User: An arginine on one strand of my target, a RidA family protein from an unclassified Streptomyces, faces acidic side chains on a 71-residue minibinder.

Target: MSGGPVFTSGQGPLDPATNEMPADFAAQATRVLSNLVAVFEAAGSSKDRIVKCTCYLSDRKNFPEFNRVYREFFADCSPLPARTTVVAQLVREGVLVEIDAVAEV

Starting binder: GKELNVTFVIDEKDLDKTIDKFEELIKKVNEKGEIDVETPYEQLKKQPPKTIIAVILTILANIPGATVTIN

Predicted structure:
Amino acid sequence: MSGGPVFTSGQGPLDPATNEMPADFAAQATRVLSNLVAVFEAAGSSKDRIVKCTCYLSDRKNFPEFNRVYREFFADCSPLPARTTVVAQLVREGVLVEIDAVAEV
Amino acid sequence: GKELNVTFVIDEKDLDKTIDKFEELIKKVNEKGEIDVETPYEQLKKQPPKTIIAVILTILANIPGATVTIN
């Protein structure tokens, strides 16, 4: 029985416990995805129930590396979530990637 | 310009047809090269109706010049 779609706000690469973020793009992308899953788990969903990610990159040069990290992160999910990727200036200095998403509960 | 200037219609009574028309729109969006959209259309059709609509709406929210009507 489906509980319906749940939406997150944009998740950034900060460690929720320490407020630190890595400088490296791949590490930021991994942290954002892990933060996203944690928020969905708190809402009663799970990684394999994520159906859409909207991804914001600060620099288009990071798109190939983002694809590798994203595909590796969701490698145990079939299918991968639907995805939109855009290039956008992000509000917090040093943030290279932000993701908001939709999951089924 | 960079805008598509399209009104997309979600027909709640025939979401499979809606998804087929959505795929056509997204092909044009990806051809313009300003945003990248990847959608697993066969798997999307298997989702509950509210979730199909949510995915479509969140994709359209980032397409400049697109508006949506739900029938």

How do they fit together?

Expert: That arginine, target Arg83, forms salt bridges with Asp36 and Glu38 on the binder's second strand. The binder's third helix lies across target Pro5, Phe7, Val51 and Lys52. All structures and binding effects here are computed predictions, not measurements.

User: Summarise the binding consequence of Ile59Thr, in the third helix.

Expert: Binding is predicted to improve. Ile59 rests against target Lys52, whereas threonine only grazes Lys52 and Thr84, and binder Thr51 now settles against target Glu104. A smaller, more polar residue may sit more comfortably beside the charged lysine. Thr59 joins the parent sequence, the best design so far, from which each new candidate is made.

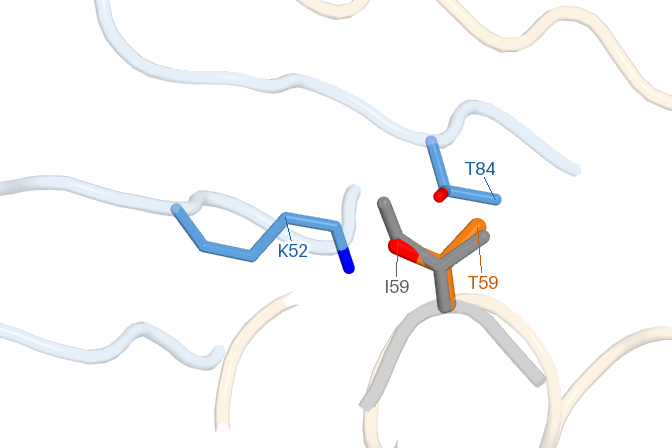
Ile59Thr, with the old side chain in gray, the new one in orange, and target Lys52 and Thr84 in blue. The close-ups each come from a single predicted structure, whose polar contacts are dashed; a bond that most other predictions lack is treated as absent in the text.

User: Could Glu38Asp, in the second strand, weaken the interaction?

Expert: Unlikely; predicted binding stays similar. The shorter acid loses the salt bridges to target Arg71 and Arg83 but keeps the backbone hydrogen bond to Arg83. A new contact between binder Thr39 and target Ala82 may compensate. Glu38 stays.

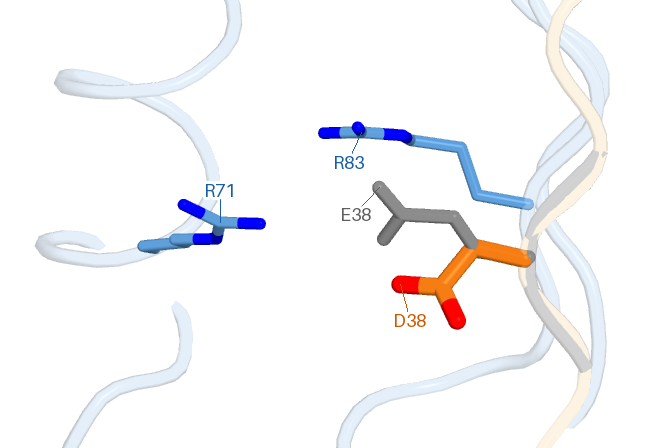
Glu38Asp beside target Arg71 and Arg83.

User: Does Lys50Asp, in the third helix, improve binding, or is it a liability?

Expert: It improves predicted binding and is carried forward. Both residues touch target Pro5, and binder Thr51 loses its packing against target Glu104, so the contacts don't explain the gain. The shorter side chain or its negative charge may suit this spot.

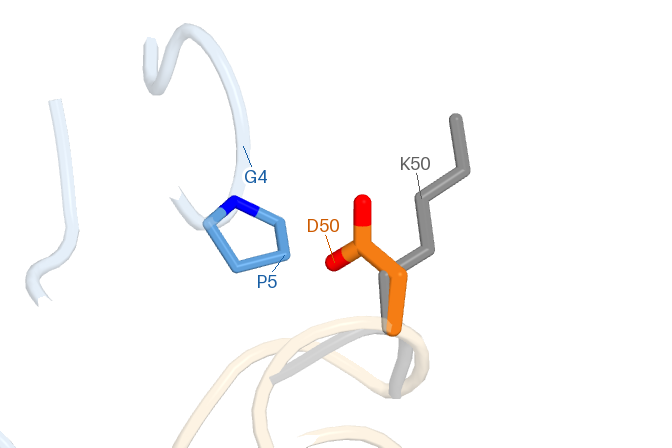
Lys50Asp near target Gly4 and Pro5.

User: Is the Gln43Met candidate, changed in the second helix, a stronger binder?

Expert: No, it is expected to bind about as well. Methionine, similarly long and flexible, lies against target Pro79 as glutamine does. Binder Pro40 gains contact with target Pro81, and binder Thr59 a hydrogen bond to target Lys52, without evident benefit. Gln43 stays.

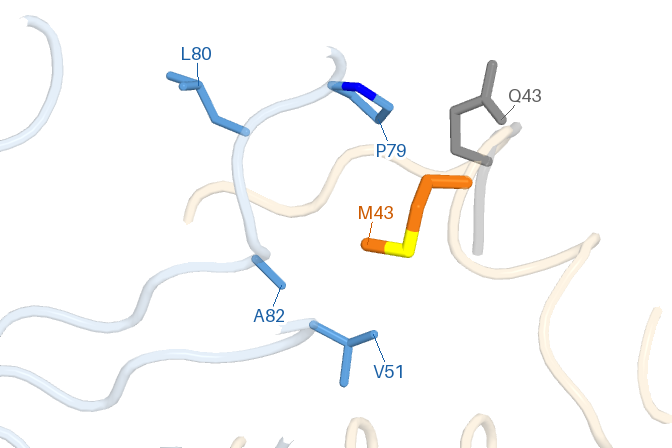
Gln43Met with target Val51, Pro79, Leu80 and Ala82.

User: Categorise Thr58Glu, in the third helix: affinity-enhancing, affinity-reducing or affinity-neutral.

Expert: Affinity-neutral, as modelled. Glutamate keeps threonine's contact with target Phe7 but brings its negative charge close to target Asp100. Meanwhile binder Val37 meets target Thr84, perhaps offsetting some repulsion. The parent sequence keeps Thr58.

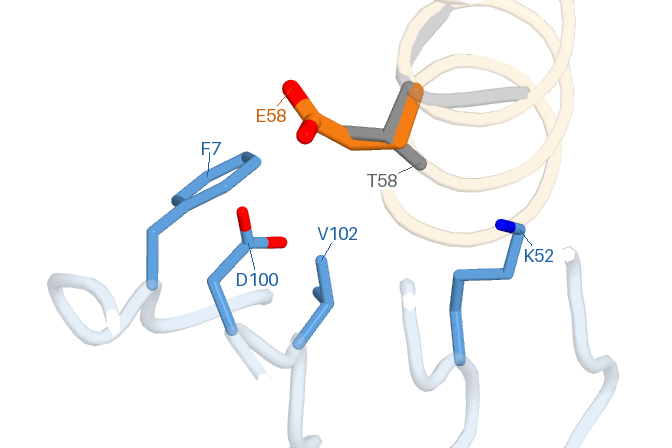
Thr58Glu among target Phe7, Lys52, Asp100 and Val102.

User: Does Asp36Pro, in the second strand, favour binding or disfavour it?

Expert: It strongly disfavours predicted binding. Contact with target Phe63 and a backbone hydrogen bond to Thr85 survive, but the salt bridge to Arg83 disappears. That loss may be responsible, although proline's rigid ring also tends to suit strands poorly. Asp36 stays.

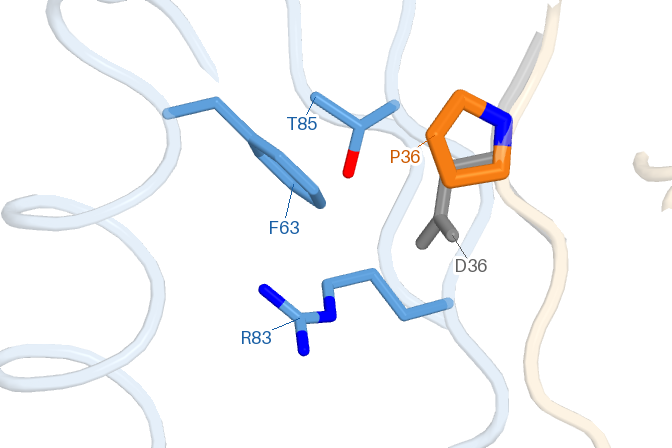
Asp36Pro with target Phe63, Arg83 and Thr85.

User: Sum up what Asn62Ser, in the third helix, does to binding.

Expert: Computed binding is essentially unaltered. Asparagine only skims target Thr54, Tyr56, Thr84 and Val86, and serine skims all but Tyr56, suggesting that neither contributes much. Binder Val55 also loses contact with target Lys52. Asn62 remains.

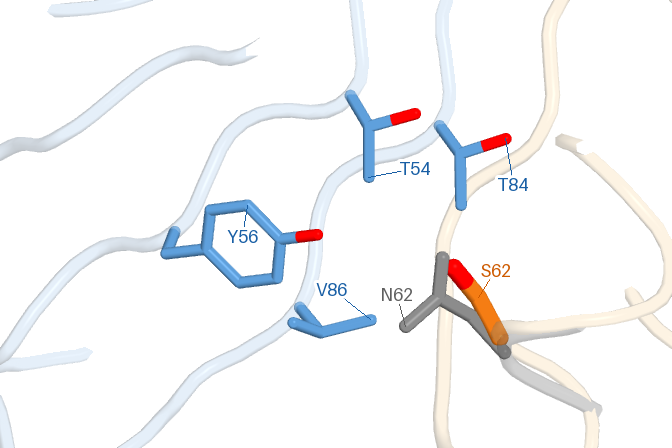
Asn62Ser near target Thr54, Tyr56, Thr84 and Val86.

User: Could Ile35Val, in the loop before the second strand, weaken the interaction?

Expert: Unlikely; it is expected to stay similar. Valine is one carbon smaller yet still reaches target Val86, apparently preserving enough of isoleucine's hydrophobic contact. Binder Thr51 regains its packing against target Glu104, but Ile35 stays.

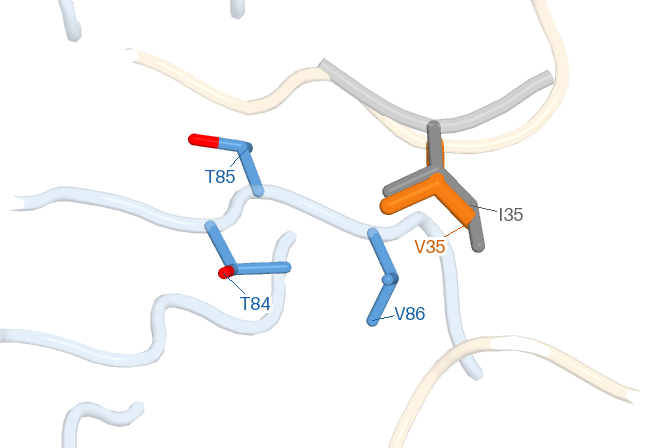
Ile35Val beside target Thr84, Thr85 and Val86.

User: Is Ala54Asp, in the third helix, an improvement or a liability?

Expert: It's a severe liability in the prediction. Alanine's methyl group nestles against target Pro5 and Phe7. With aspartate, the binder cannot be placed reliably, so there are no new contacts to interpret. A larger, charged group probably fits this nonpolar patch badly. Ala54 is retained.

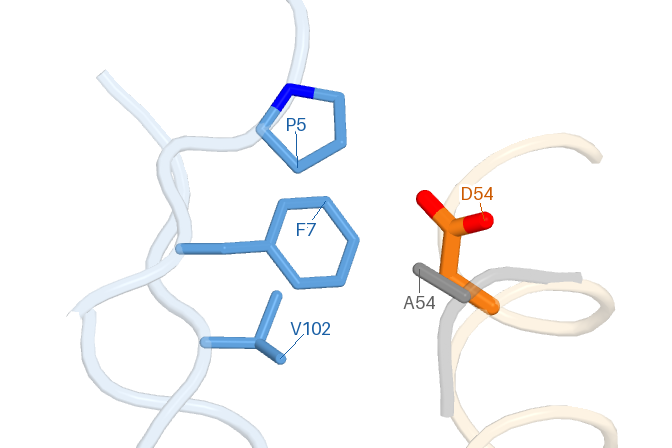
Ala54Asp with target Pro5, Phe7 and Val102.

User: Does Gln47Leu, in the loop before the third helix, make a stronger binder?

Expert: Yes, it is predicted to be stronger. Glutamine hardly reaches target Val51, whereas leucine sits against it, and binder Thr51 again packs against target Glu104. Covering the valine with a hydrophobic side chain plausibly explains the gain. Leu47 enters the parent sequence.

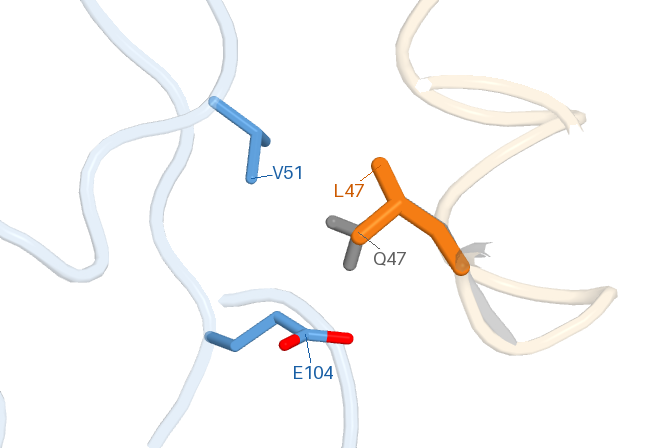
Gln47Leu near target Val51 and Glu104.

User: How would you categorise the effect of Asp50Trp on affinity?

Expert: Affinity-reducing, by prediction. Tryptophan touches target Pro5 just as aspartate does, and its large ring finds no new partner. Since aspartate also outperforms lysine, this helix position may prefer a short or acidic residue, though the contacts don't show why. Asp50 stays.

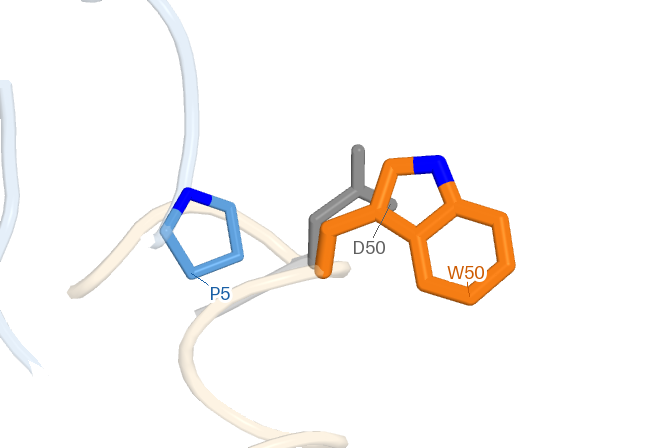
Asp50Trp beside target Pro5.

User: Does Gln43Ile favour binding or disfavour it?

Expert: It disfavours modelled binding. Contact with target Pro79 persists and binder Thr59 gains a hydrogen bond to target Lys52, so the contacts leave the decline unexplained. Given that methionine is tolerated, isoleucine's branching next to the helix backbone is a likelier cause than lost polarity. Gln43 remains.

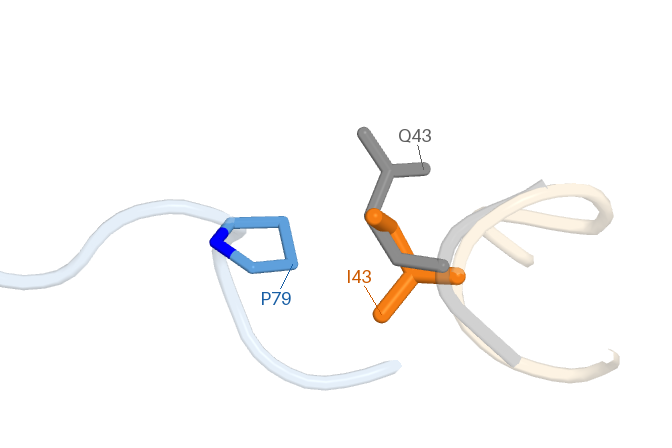
Gln43Ile beside target Pro79.

User: Summarise the binding consequence of Val37Ser, in the second strand.

Expert: Predicted binding is about the same. Valine only brushes target Arg83 and Thr84, while serine lies against Thr84 and hydrogen-bonds to it. That bond may merely repay the cost of taking a hydroxyl out of water. Val37 stays.

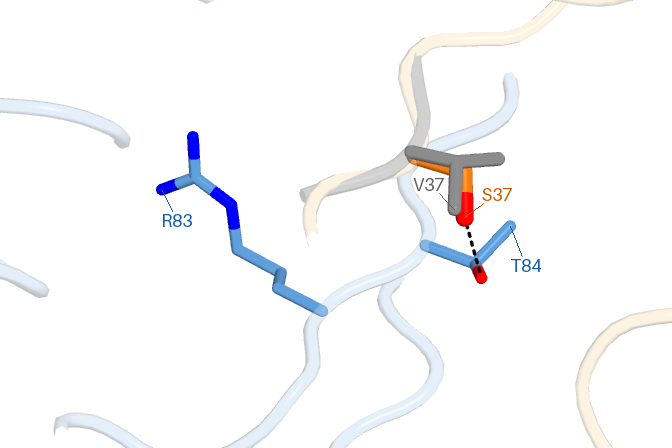
Val37Ser with target Arg83 and Thr84.

User: Could Thr58Ile weaken the interaction?

Expert: Yes, it is predicted to weaken it. Isoleucine keeps the contact with target Phe7 and adds Lys52. Binder Val37 meets target Thr84 and binder Thr59 hydrogen-bonds to Lys52, but binder Val55 comes away from target Val51. Stiff, nonpolar bulk may shift the helix in a way that flexible glutamate avoids. Thr58 is kept.

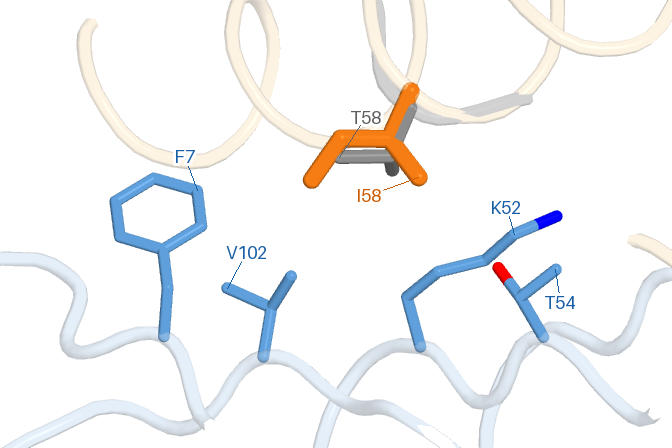
Thr58Ile among target Phe7, Lys52, Thr54 and Val102.

User: With Leu47 now in the parent sequence, does Ile35Val improve binding, or is it a liability?

Expert: Neither; the prediction is again neutral. Either residue touches target Val86, and no other contact changes, so isoleucine's extra carbon seems dispensable. Ile35 remains.

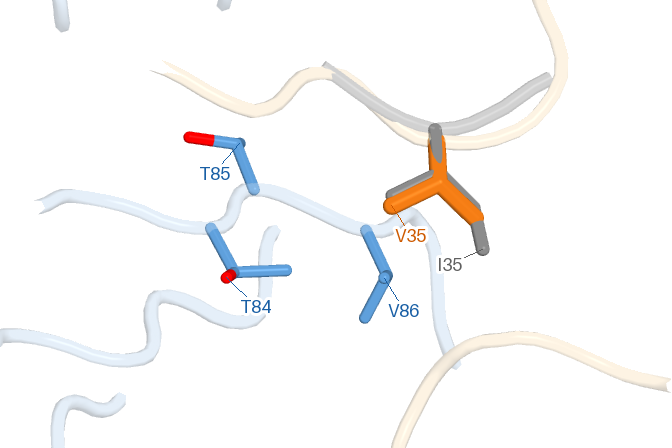
Ile35Val shown with target Thr84, Thr85 and Val86.

User: Is the Thr59Gln candidate a stronger binder?

Expert: No, it is predicted to be far weaker. Where threonine makes only glancing contact, glutamine presses against target Lys52 and hydrogen-bonds to Thr84. Isoleucine also leans on Lys52 and trails threonine, which suggests that larger residues crowd this helix position whatever their polarity. Thr59 stays.

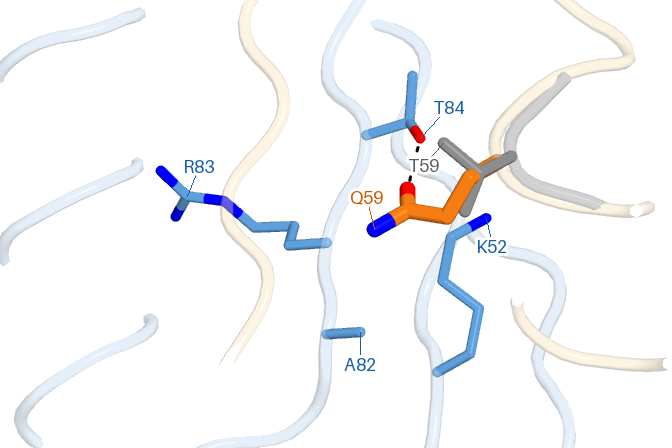
Thr59Gln with target Lys52, Ala82, Arg83 and Thr84.

User: Which design comes out best, and what does this target want from a binder?

Expert: The best combines Ile59Thr, Lys50Asp and Gln47Leu. Its predicted binding is far better than the starting binder's, and its interface is modelled with confidence.

Final binder: GKELNVTFVIDEKDLDKTIDKFEELIKKVNEKGEIDVETPYEQLKKLPPDTIIAVILTTLANIPGATVTIN

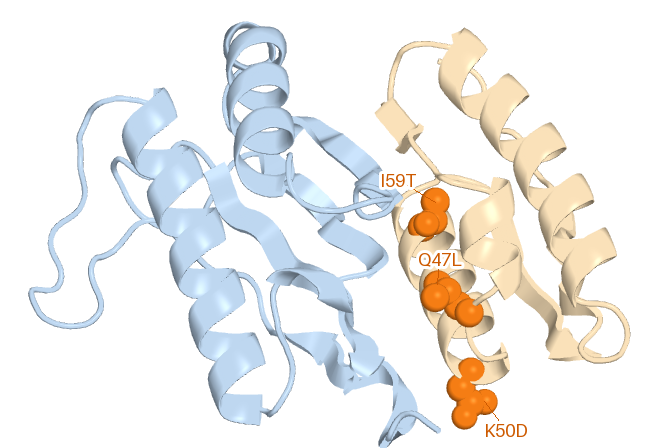
The final complex, with the target in pale blue, the binder in pale orange, and the side chains that differ from the start as orange spheres.

The predictions favour a binder that pairs one strand with the target's backbone at Arg83 and Thr85 and lays a helix closely over Pro5, Phe7 and Val51.

On the binder's strand, they favour aspartate at 36, facing target Arg83, while either acid serves at 38. In the loops, they favour hydrophobic leucine at 47 against target Val51 and accept isoleucine or valine at 35 against target Val86. Position 43, beside target Pro79, takes flexible glutamine or methionine.

Along the binder's third helix, compact side chains fare best: aspartate at 50, alanine at 54 and threonine at 59, with threonine or glutamate at 58. Binder Thr51 and Val55 also meet target Val51, and Thr51 hydrogen-bonds to target Glu104, though no candidate varies them.

The predictions weigh most heavily against proline at 36, aspartate at 54 and glutamine at 59, and also against tryptophan at 50 and isoleucine at 43 or 58. On this surface, added contacts alone are a poor guide to better predicted binding.